A tryptophan sits on a loop of the target, a DUF1033 family protein from Granulicatella, with a second tryptophan beside it and a methionine and several acidic residues nearby. This mix of greasy and charged side chains is the site for a 94-residue helical minibinder. Every structure and outcome here comes from a computer model, and none from an experiment.

Target sequence: MYCVIQTKGVDEPWWMMDDWKEMIVLEEFCSTLEEAKELYKQLVETYTAKYQMKREKHFSCAFWDENECEYCESCEDCLQIYYGVLILTPEGKLYSEGE

Starting binder: SLLIERFVENLFKLEENFGFSLEMFFEDVAFALGKGEITREEFVEVATQAAARISEKELREIVEALDNPGGPDAMKAARSAILMVKRQARKLNQ

Co-folded model of the target and the binder:
Amino acid sequence: MYCVIQTKGVDEPWWMMDDWKEMIVLEEFCSTLEEAKELYKQLVETYTAKYQMKREKHFSCAFWDENECEYCESCEDCLQIYYGVLILTPEGKLYSEGE
Amino acid sequence: SLLIERFVENLFKLEENFGFSLEMFFEDVAFALGKGEITREEFVEVATQAAARISEKELREIVEALDNPGGPDAMKAARSAILMVKRQARKLNQ
Repeated sequence: MYCVIQTKGVDEPWWMMDDWKEMIVLEEFCSTLEEAKELYKQLVETYTAKYQMKREKHFSCAFWDENECEYCESCEDCLQIYYGVLILTPEGKLYSEGE
Repeated sequence: SLLIERFVENLFKLEENFGFSLEMFFEDVAFALGKGEITREEFVEVATQAAARISEKELREIVEALDNPGGPDAMKAARSAILMVKRQARKLNQ
């Protein structure tokens, strides 16, 4: 099954570092890629209406508010909080166009 | 400085040690700079500037954590390093 993932954290959603699943806030399973793409598009529309800032890489998207951050002492500044939407293949990999 | 050089070397190991794609790192830094792409030399210059902007104590802590990728602070240090470089790129774009 395909999975549509929503994330919240200091990583942009496509980073997917070894511990990225700690930032998942919602998982939604879809039987087909077409269902996953439709759900992804609906979520992207919802987030686009809410957040002024957006960056999309194929079928992953990051949304943020420049005023919402988490203080980083080592940076002596705030870390940007990102809300992400992405699709995982049945193999658990980031879906990109051309699959 | 030697510490900054080690910092930059560790950035090129983030994929191997933490699963963070170097290609995506370059794309993110290019985006922060307001560009479509960047060269390795441009990336290294931005990273060097980022390391120079924090205290030697903080940089040493990050580098020591990155030198031990299995250690308890390594993932946090990796995130800090990525974000330091991206923040510097954004500042250069202003």

That tryptophan is the target's W15, and at the start it touches the binder's F20, D28, I82 and L83. Each trial mutates the best binder so far, called the reference, and is compared with it.

## Trial 1: positions 28 and 86

The mutations are D to L at position 28 and K to M at position 86. On binder helix 2, D28 hydrogen bonds to target W14 and W15 and forms salt bridges with R55 and K57. On helix 5, K86 pairs with target E12. Predicted affinity is far lower, and the variant cannot be docked reliably. Removing so many polar links is a likely cause, though the mutations cannot be judged separately.

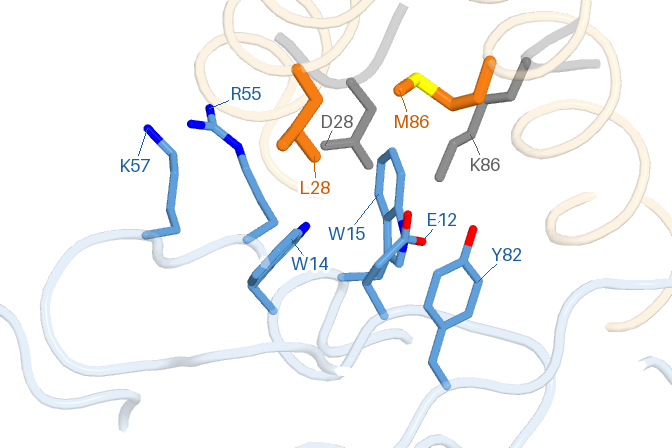
D to L at position 28 and K to M at position 86, with old side chains gray, new ones orange, and target residues including E12, W15 and R55 blue. Here and below, any dashes link polar atoms that lie close in one sampled model; the discussion ignores those that don't recur across predictions.

## Trial 2: positions 18 and 79

Next come F to W at position 18 and R to L at position 79. Both old residues touch target M17. F18 also makes a backbone hydrogen bond with target D18, and R79 pairs with target D11 and D19. The variant is far inferior by the score, with no dependable binding mode. Lost salt bridges or the larger ring could be responsible.

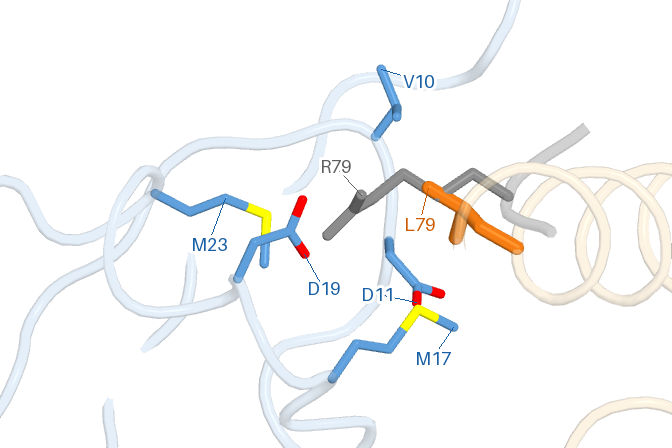
R to L at position 79, near target D11, M17 and D19.

## Trial 3: positions 79 and 86

R to Y at position 79 and K to L at position 86 replace the partners of target D11, D19 and E12. Predicted affinity is lower, and the binder's placement is uncertain. This acidic loop may disfavor losing both positive charges at once.

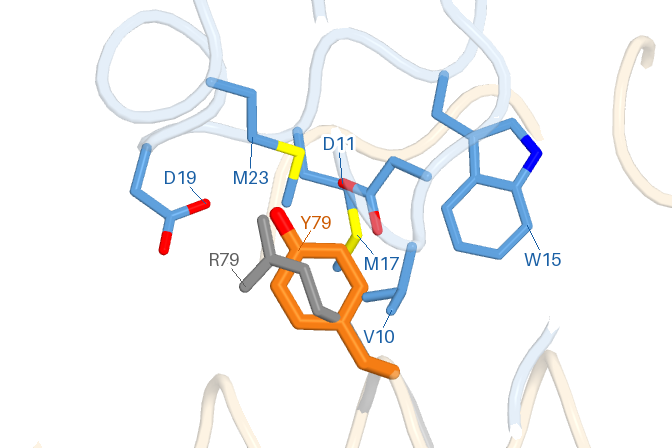
R to Y at position 79, overlaid on the reference pose near target D11, M17 and D19.

## Trial 4: position 54

I to V at position 54 shortens a binder loop residue that has no consistent target contact. Predicted affinity is about unchanged. Valine does not engage the target either, which probably explains the tie, and the starting design remains the reference.

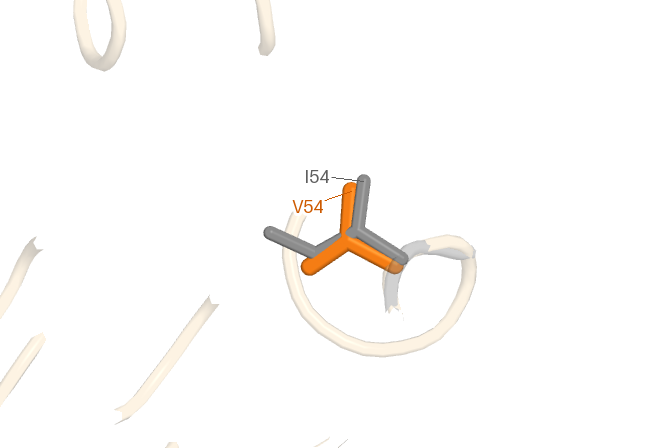
I to V at position 54, with the old binder overlaid on the new pose and no target residue close enough to draw.

## Trial 5: positions 58 and 80

E to R at position 58 and S to T at position 80 alter two more residues without lasting target contacts. Predicted affinity is far higher, and both mutations enter the reference.

From binder helix 4, R58 hydrogen bonds to the backbone of target E73 and S74 and lies against S74 and E76. The binder's T80 hydrogen bonds to target S74 and touches C75. Some contacts elsewhere go, while others appear, including binder F25 with target W15. Arginine plausibly suits this acidic stretch better than glutamate, and threonine's methyl adds packing, but the credit belongs to the pair.

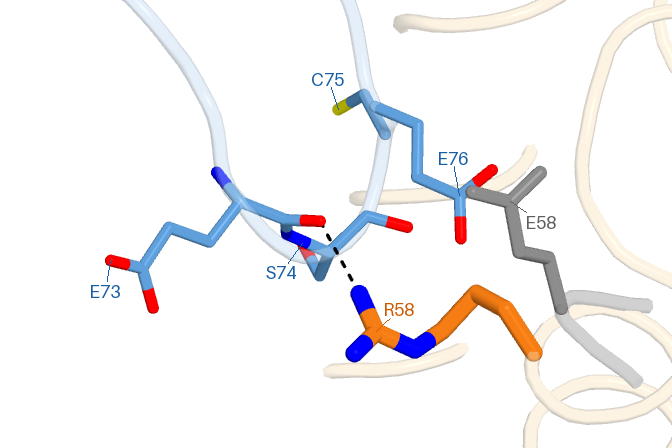
E to R at position 58, beside target E73, S74 and E76.

## Trial 6: position 28

D to N at position 28 keeps the shape but removes the charge of the residue that meets target W14, W15, R55 and K57. The result is far inferior by the score. N28 holds on to target W15 alone, and neighboring packing thins. This suggests that the negative charge matters, even with the target's acidic E12 close by.

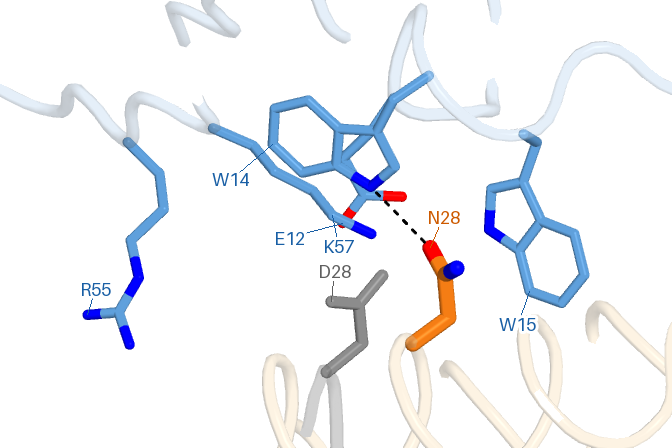
D to N at position 28, among target W14, W15, R55 and K57.

## Trial 7: positions 28 and 31

D to F at position 28 replaces the same aspartate, while F to Y at position 31 changes a ring resting on target R55 and W64. Predicted affinity comes out lower. F28 lies against target W15 and M17, and Y31 reaches target W14 and W15 and hydrogen bonds to R55. These gains apparently cannot replace the aspartate's polar bonds and the packing lost by binder F20 and M24.

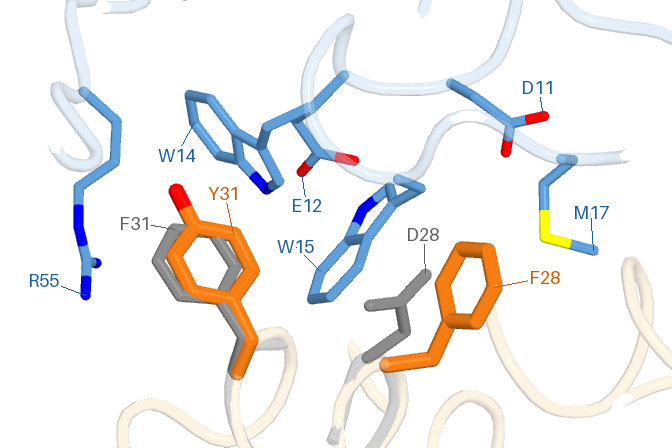
D to F at position 28 and F to Y at position 31, with the old binder overlaid on the new pose, near target W14, W15, M17 and R55.

## Trial 8: position 55

S to F at position 55 changes a loop residue that, in the current reference, hydrogen bonds to target E76 through both backbone and side chain. Predicted affinity is far lower, and no convincing complex emerges. Phenylalanine lacks the hydroxyl and may be too bulky here.

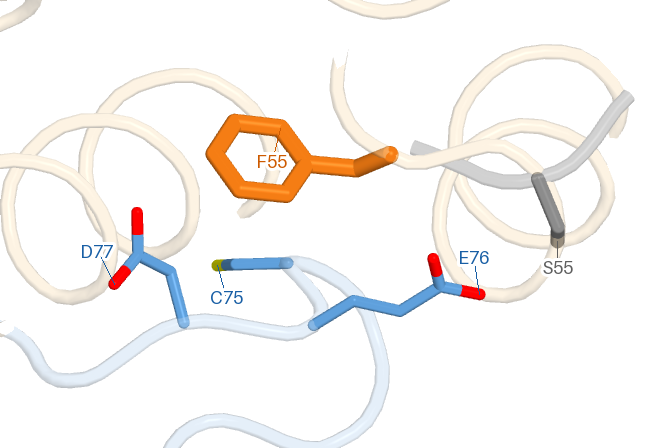
S to F at position 55, overlaid on the reference pose beside target C75, E76 and D77.

## Trial 9: position 27

E to Q at position 27 neutralizes a salt bridge partner of target K57. The two designs are about level by the score, so E27 stays. Q27 hydrogen bonds to target K57 and, through its backbone, to R55, so a neutral polar group seems sufficient here.

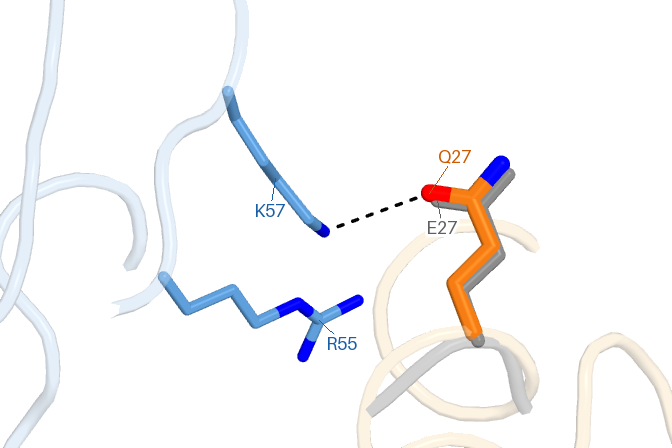
E to Q at position 27, next to target R55 and K57.

## Trial 10: position 79

R to H at position 79 swaps out the arginine that pairs with target D11 and D19 and touches M17. This variant is far superior by the score and becomes the reference. H79 hydrogen bonds to target D11 and nestles against D11 and M17, while binder L83 gains contact with target C75. A compact polar ring may fit this spot better than a long charged chain.

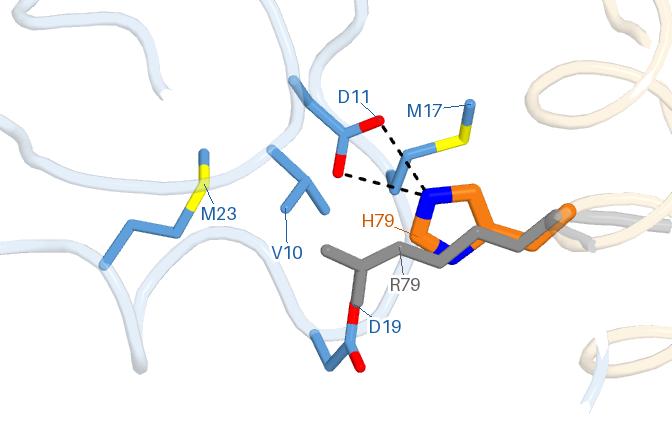
R to H at position 79, near target D11, M17 and D19.

## Trial 11: positions 31 and 84

F to W at position 31 enlarges the ring on target R55 and W64, and M to F at position 84 enlarges a side chain on target C75. Predicted affinity is far lower. Both new residues keep those partners, but binder I54 and S55 lose hold of target E76. The added bulk may shift the binder enough to pull that loop away.

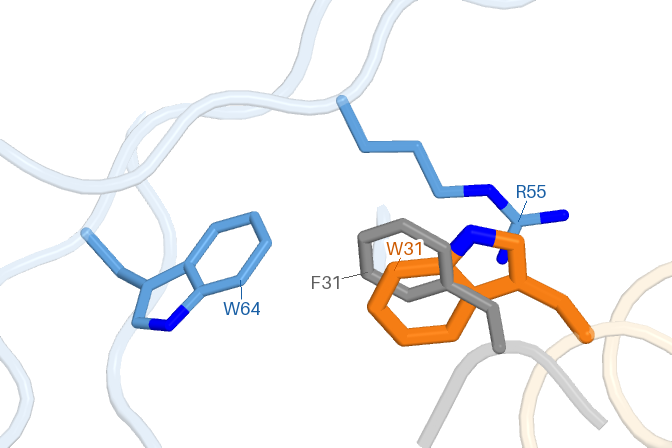
F to W at position 31, against target R55 and W64.

## Trial 12: positions 20 and 87

This trial combines F to I at position 20 with R to A at position 87. F20 touches target W15 and M17, while R87 pairs with target D77, hydrogen bonds to the C78 backbone and contacts L79. Predicted affinity is higher, and both mutations are carried forward. I20 retains only target M17, and A87 scarcely reaches the arginine's partners. The contacts do not explain the gain.

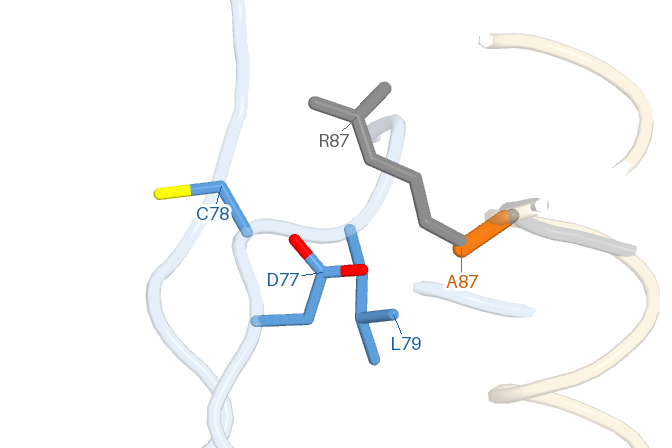
R to A at position 87, near target D77, C78 and L79.

## Trial 13: positions 20 and 75

I to M at position 20 and M to Q at position 75 change residues touching target M17 and D18, respectively. By the score, the variant is inferior. M20 finds no stable partner, Q75 only grazes target D18, and hydrogen bonds to target E73 and S74 disappear. The interface seems to loosen beyond the mutated sites.

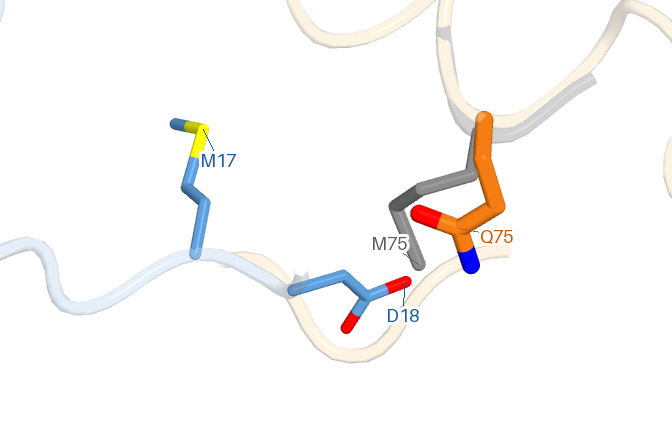
M to Q at position 75, beside target M17 and D18.

## Trial 14: position 91

K to Q at position 91 replaces a lysine paired with target D77. Predicted affinity hardly moves, and the reference keeps K91. Q91 makes no persistent contact, which suggests that this salt bridge contributes little.

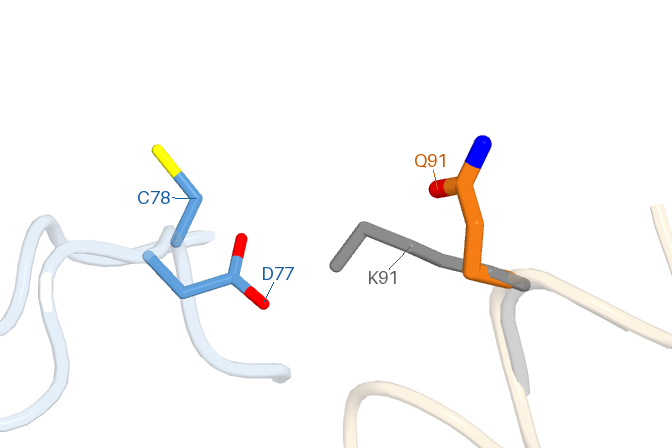
K to Q at position 91, near target D77 and C78.

## Trial 15: positions 79 and 83

Here the mutations are H to I at position 79 and L to Y at position 83. H79 engages target D11 and M17, and L83 sits against target V10, C75 and L79. The pair gives lower predicted affinity. I79 touches only target M17, while Y83 keeps the leucine's partners and adds a hydrogen bond to target D11. That bond may be a poor substitute for the histidine's, though either mutation could be at fault.

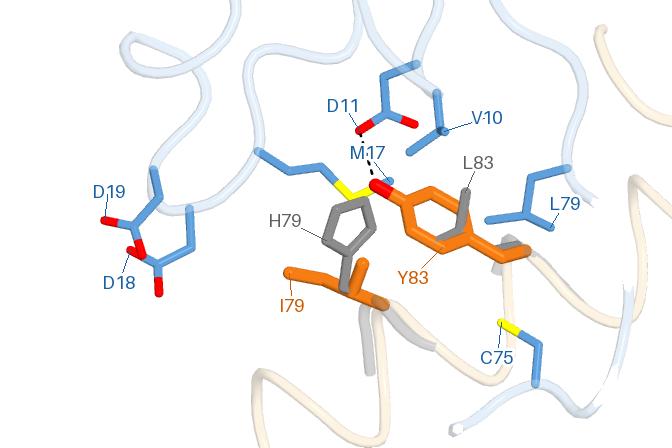
H to I at position 79 and L to Y at position 83, among target V10, D11, M17, C75 and L79.

## Trial 16: positions 24 and 80

M to R at position 24 changes a residue lying on target W14 and W15, and T to Y at position 80 changes one on target S74 and C75. The score shows roughly a tie, so neither is kept. R24 preserves the tryptophan contacts and hydrogen bonds to the target's W14 backbone. Y80 keeps the threonine's contacts and adds target C72. Both positions may tolerate larger residues that do the same job.

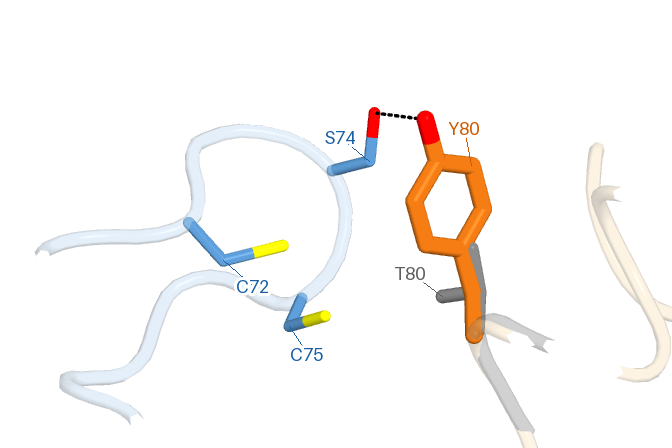
T to Y at position 80, beside target C72, S74 and C75.

## Trial 17: positions 79 and 82

H to K at position 79 comes with I to L at position 82. H79 meets target D11 and M17, and I82 meets target W15 and M17. The variant is inferior by the score. K79 forms salt bridges with target D11 and D19, and L82 keeps the isoleucine's partners, but binder F25 and K86 slip off target W15, and binder L83 off target C75. Close fit may count for more here than charge pairing.

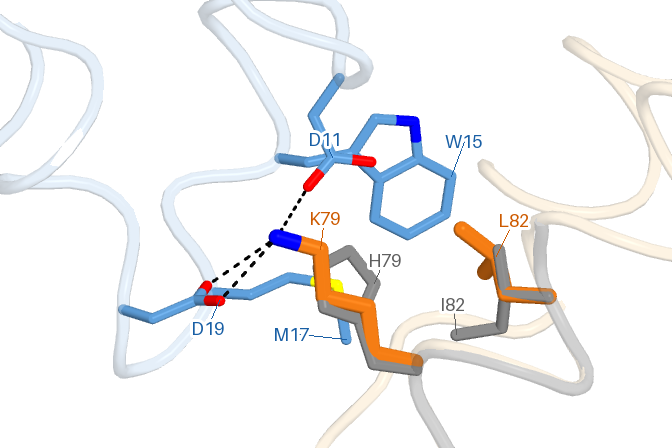
H to K at position 79 and I to L at position 82, near target D11, W15, M17 and D19.

## Trial 18: position 28

D to G at position 28 removes the side chain that links target W14, W15, R55 and K57. Predicted affinity is lower. G28 merely brushes target R55, and binder I82 loses target M17. The missing carboxylate is the likely cause, and glycine may also weaken the helix.

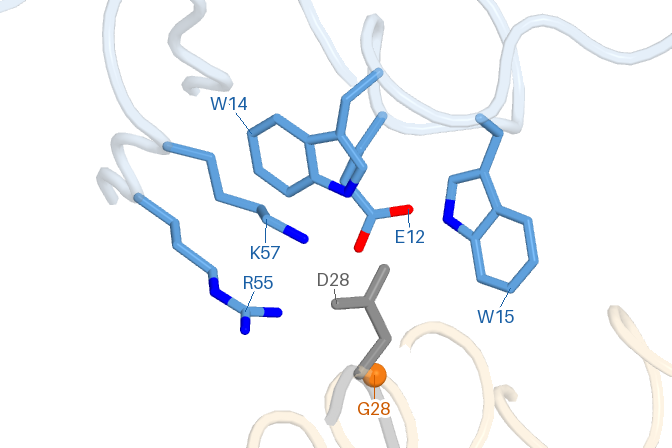
D to G at position 28, among target W14, W15, R55 and K57.

## What the predictions favor

The best design is the one from trial 12, with predicted affinity far higher than the start and a confidently modelled interface. It carries F to I at position 20, E to R at position 58, R to H at position 79, S to T at position 80 and R to A at position 87.

Final binder: SLLIERFVENLFKLEENFGISLEMFFEDVAFALGKGEITREEFVEVATQAAARISEKRLREIVEALDNPGGPDAMKAAHTAILMVKAQARKLNQ

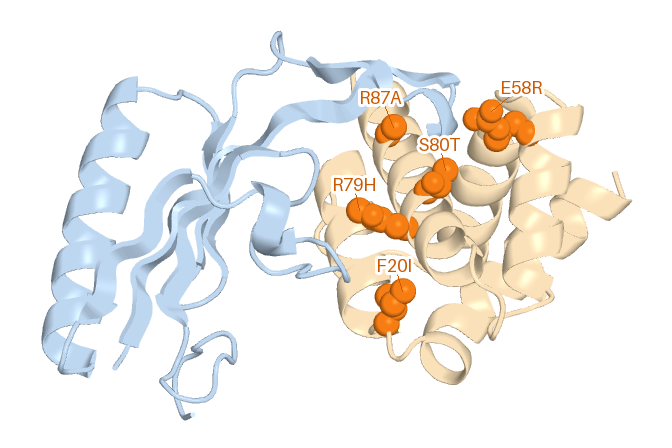
The final complex, with the target pale blue, the binder pale orange and side chains that differ from the start as orange spheres.

The predictions favor an aspartate at binder position 28, where one carboxylate can hydrogen bond to target W14 and W15 and pair with R55 and K57. Around it, the binder's hydrophobic I20, M24, F25 and I82 cover the target's tryptophan loop, and F31 rests on target R55 and W64. At binder position 79, facing target D11 and M17, histidine is preferred to arginine. Along target E73 to E76, the models favor hydrogen bond donors: a small serine at binder position 55, and arginine at 58 together with threonine at 80.

Charge looks optional at binder positions 27 and 91. The predictions argue against replacing the binder's D28, putting a bulky ring at position 55, or enlarging positions 31 and 84 together.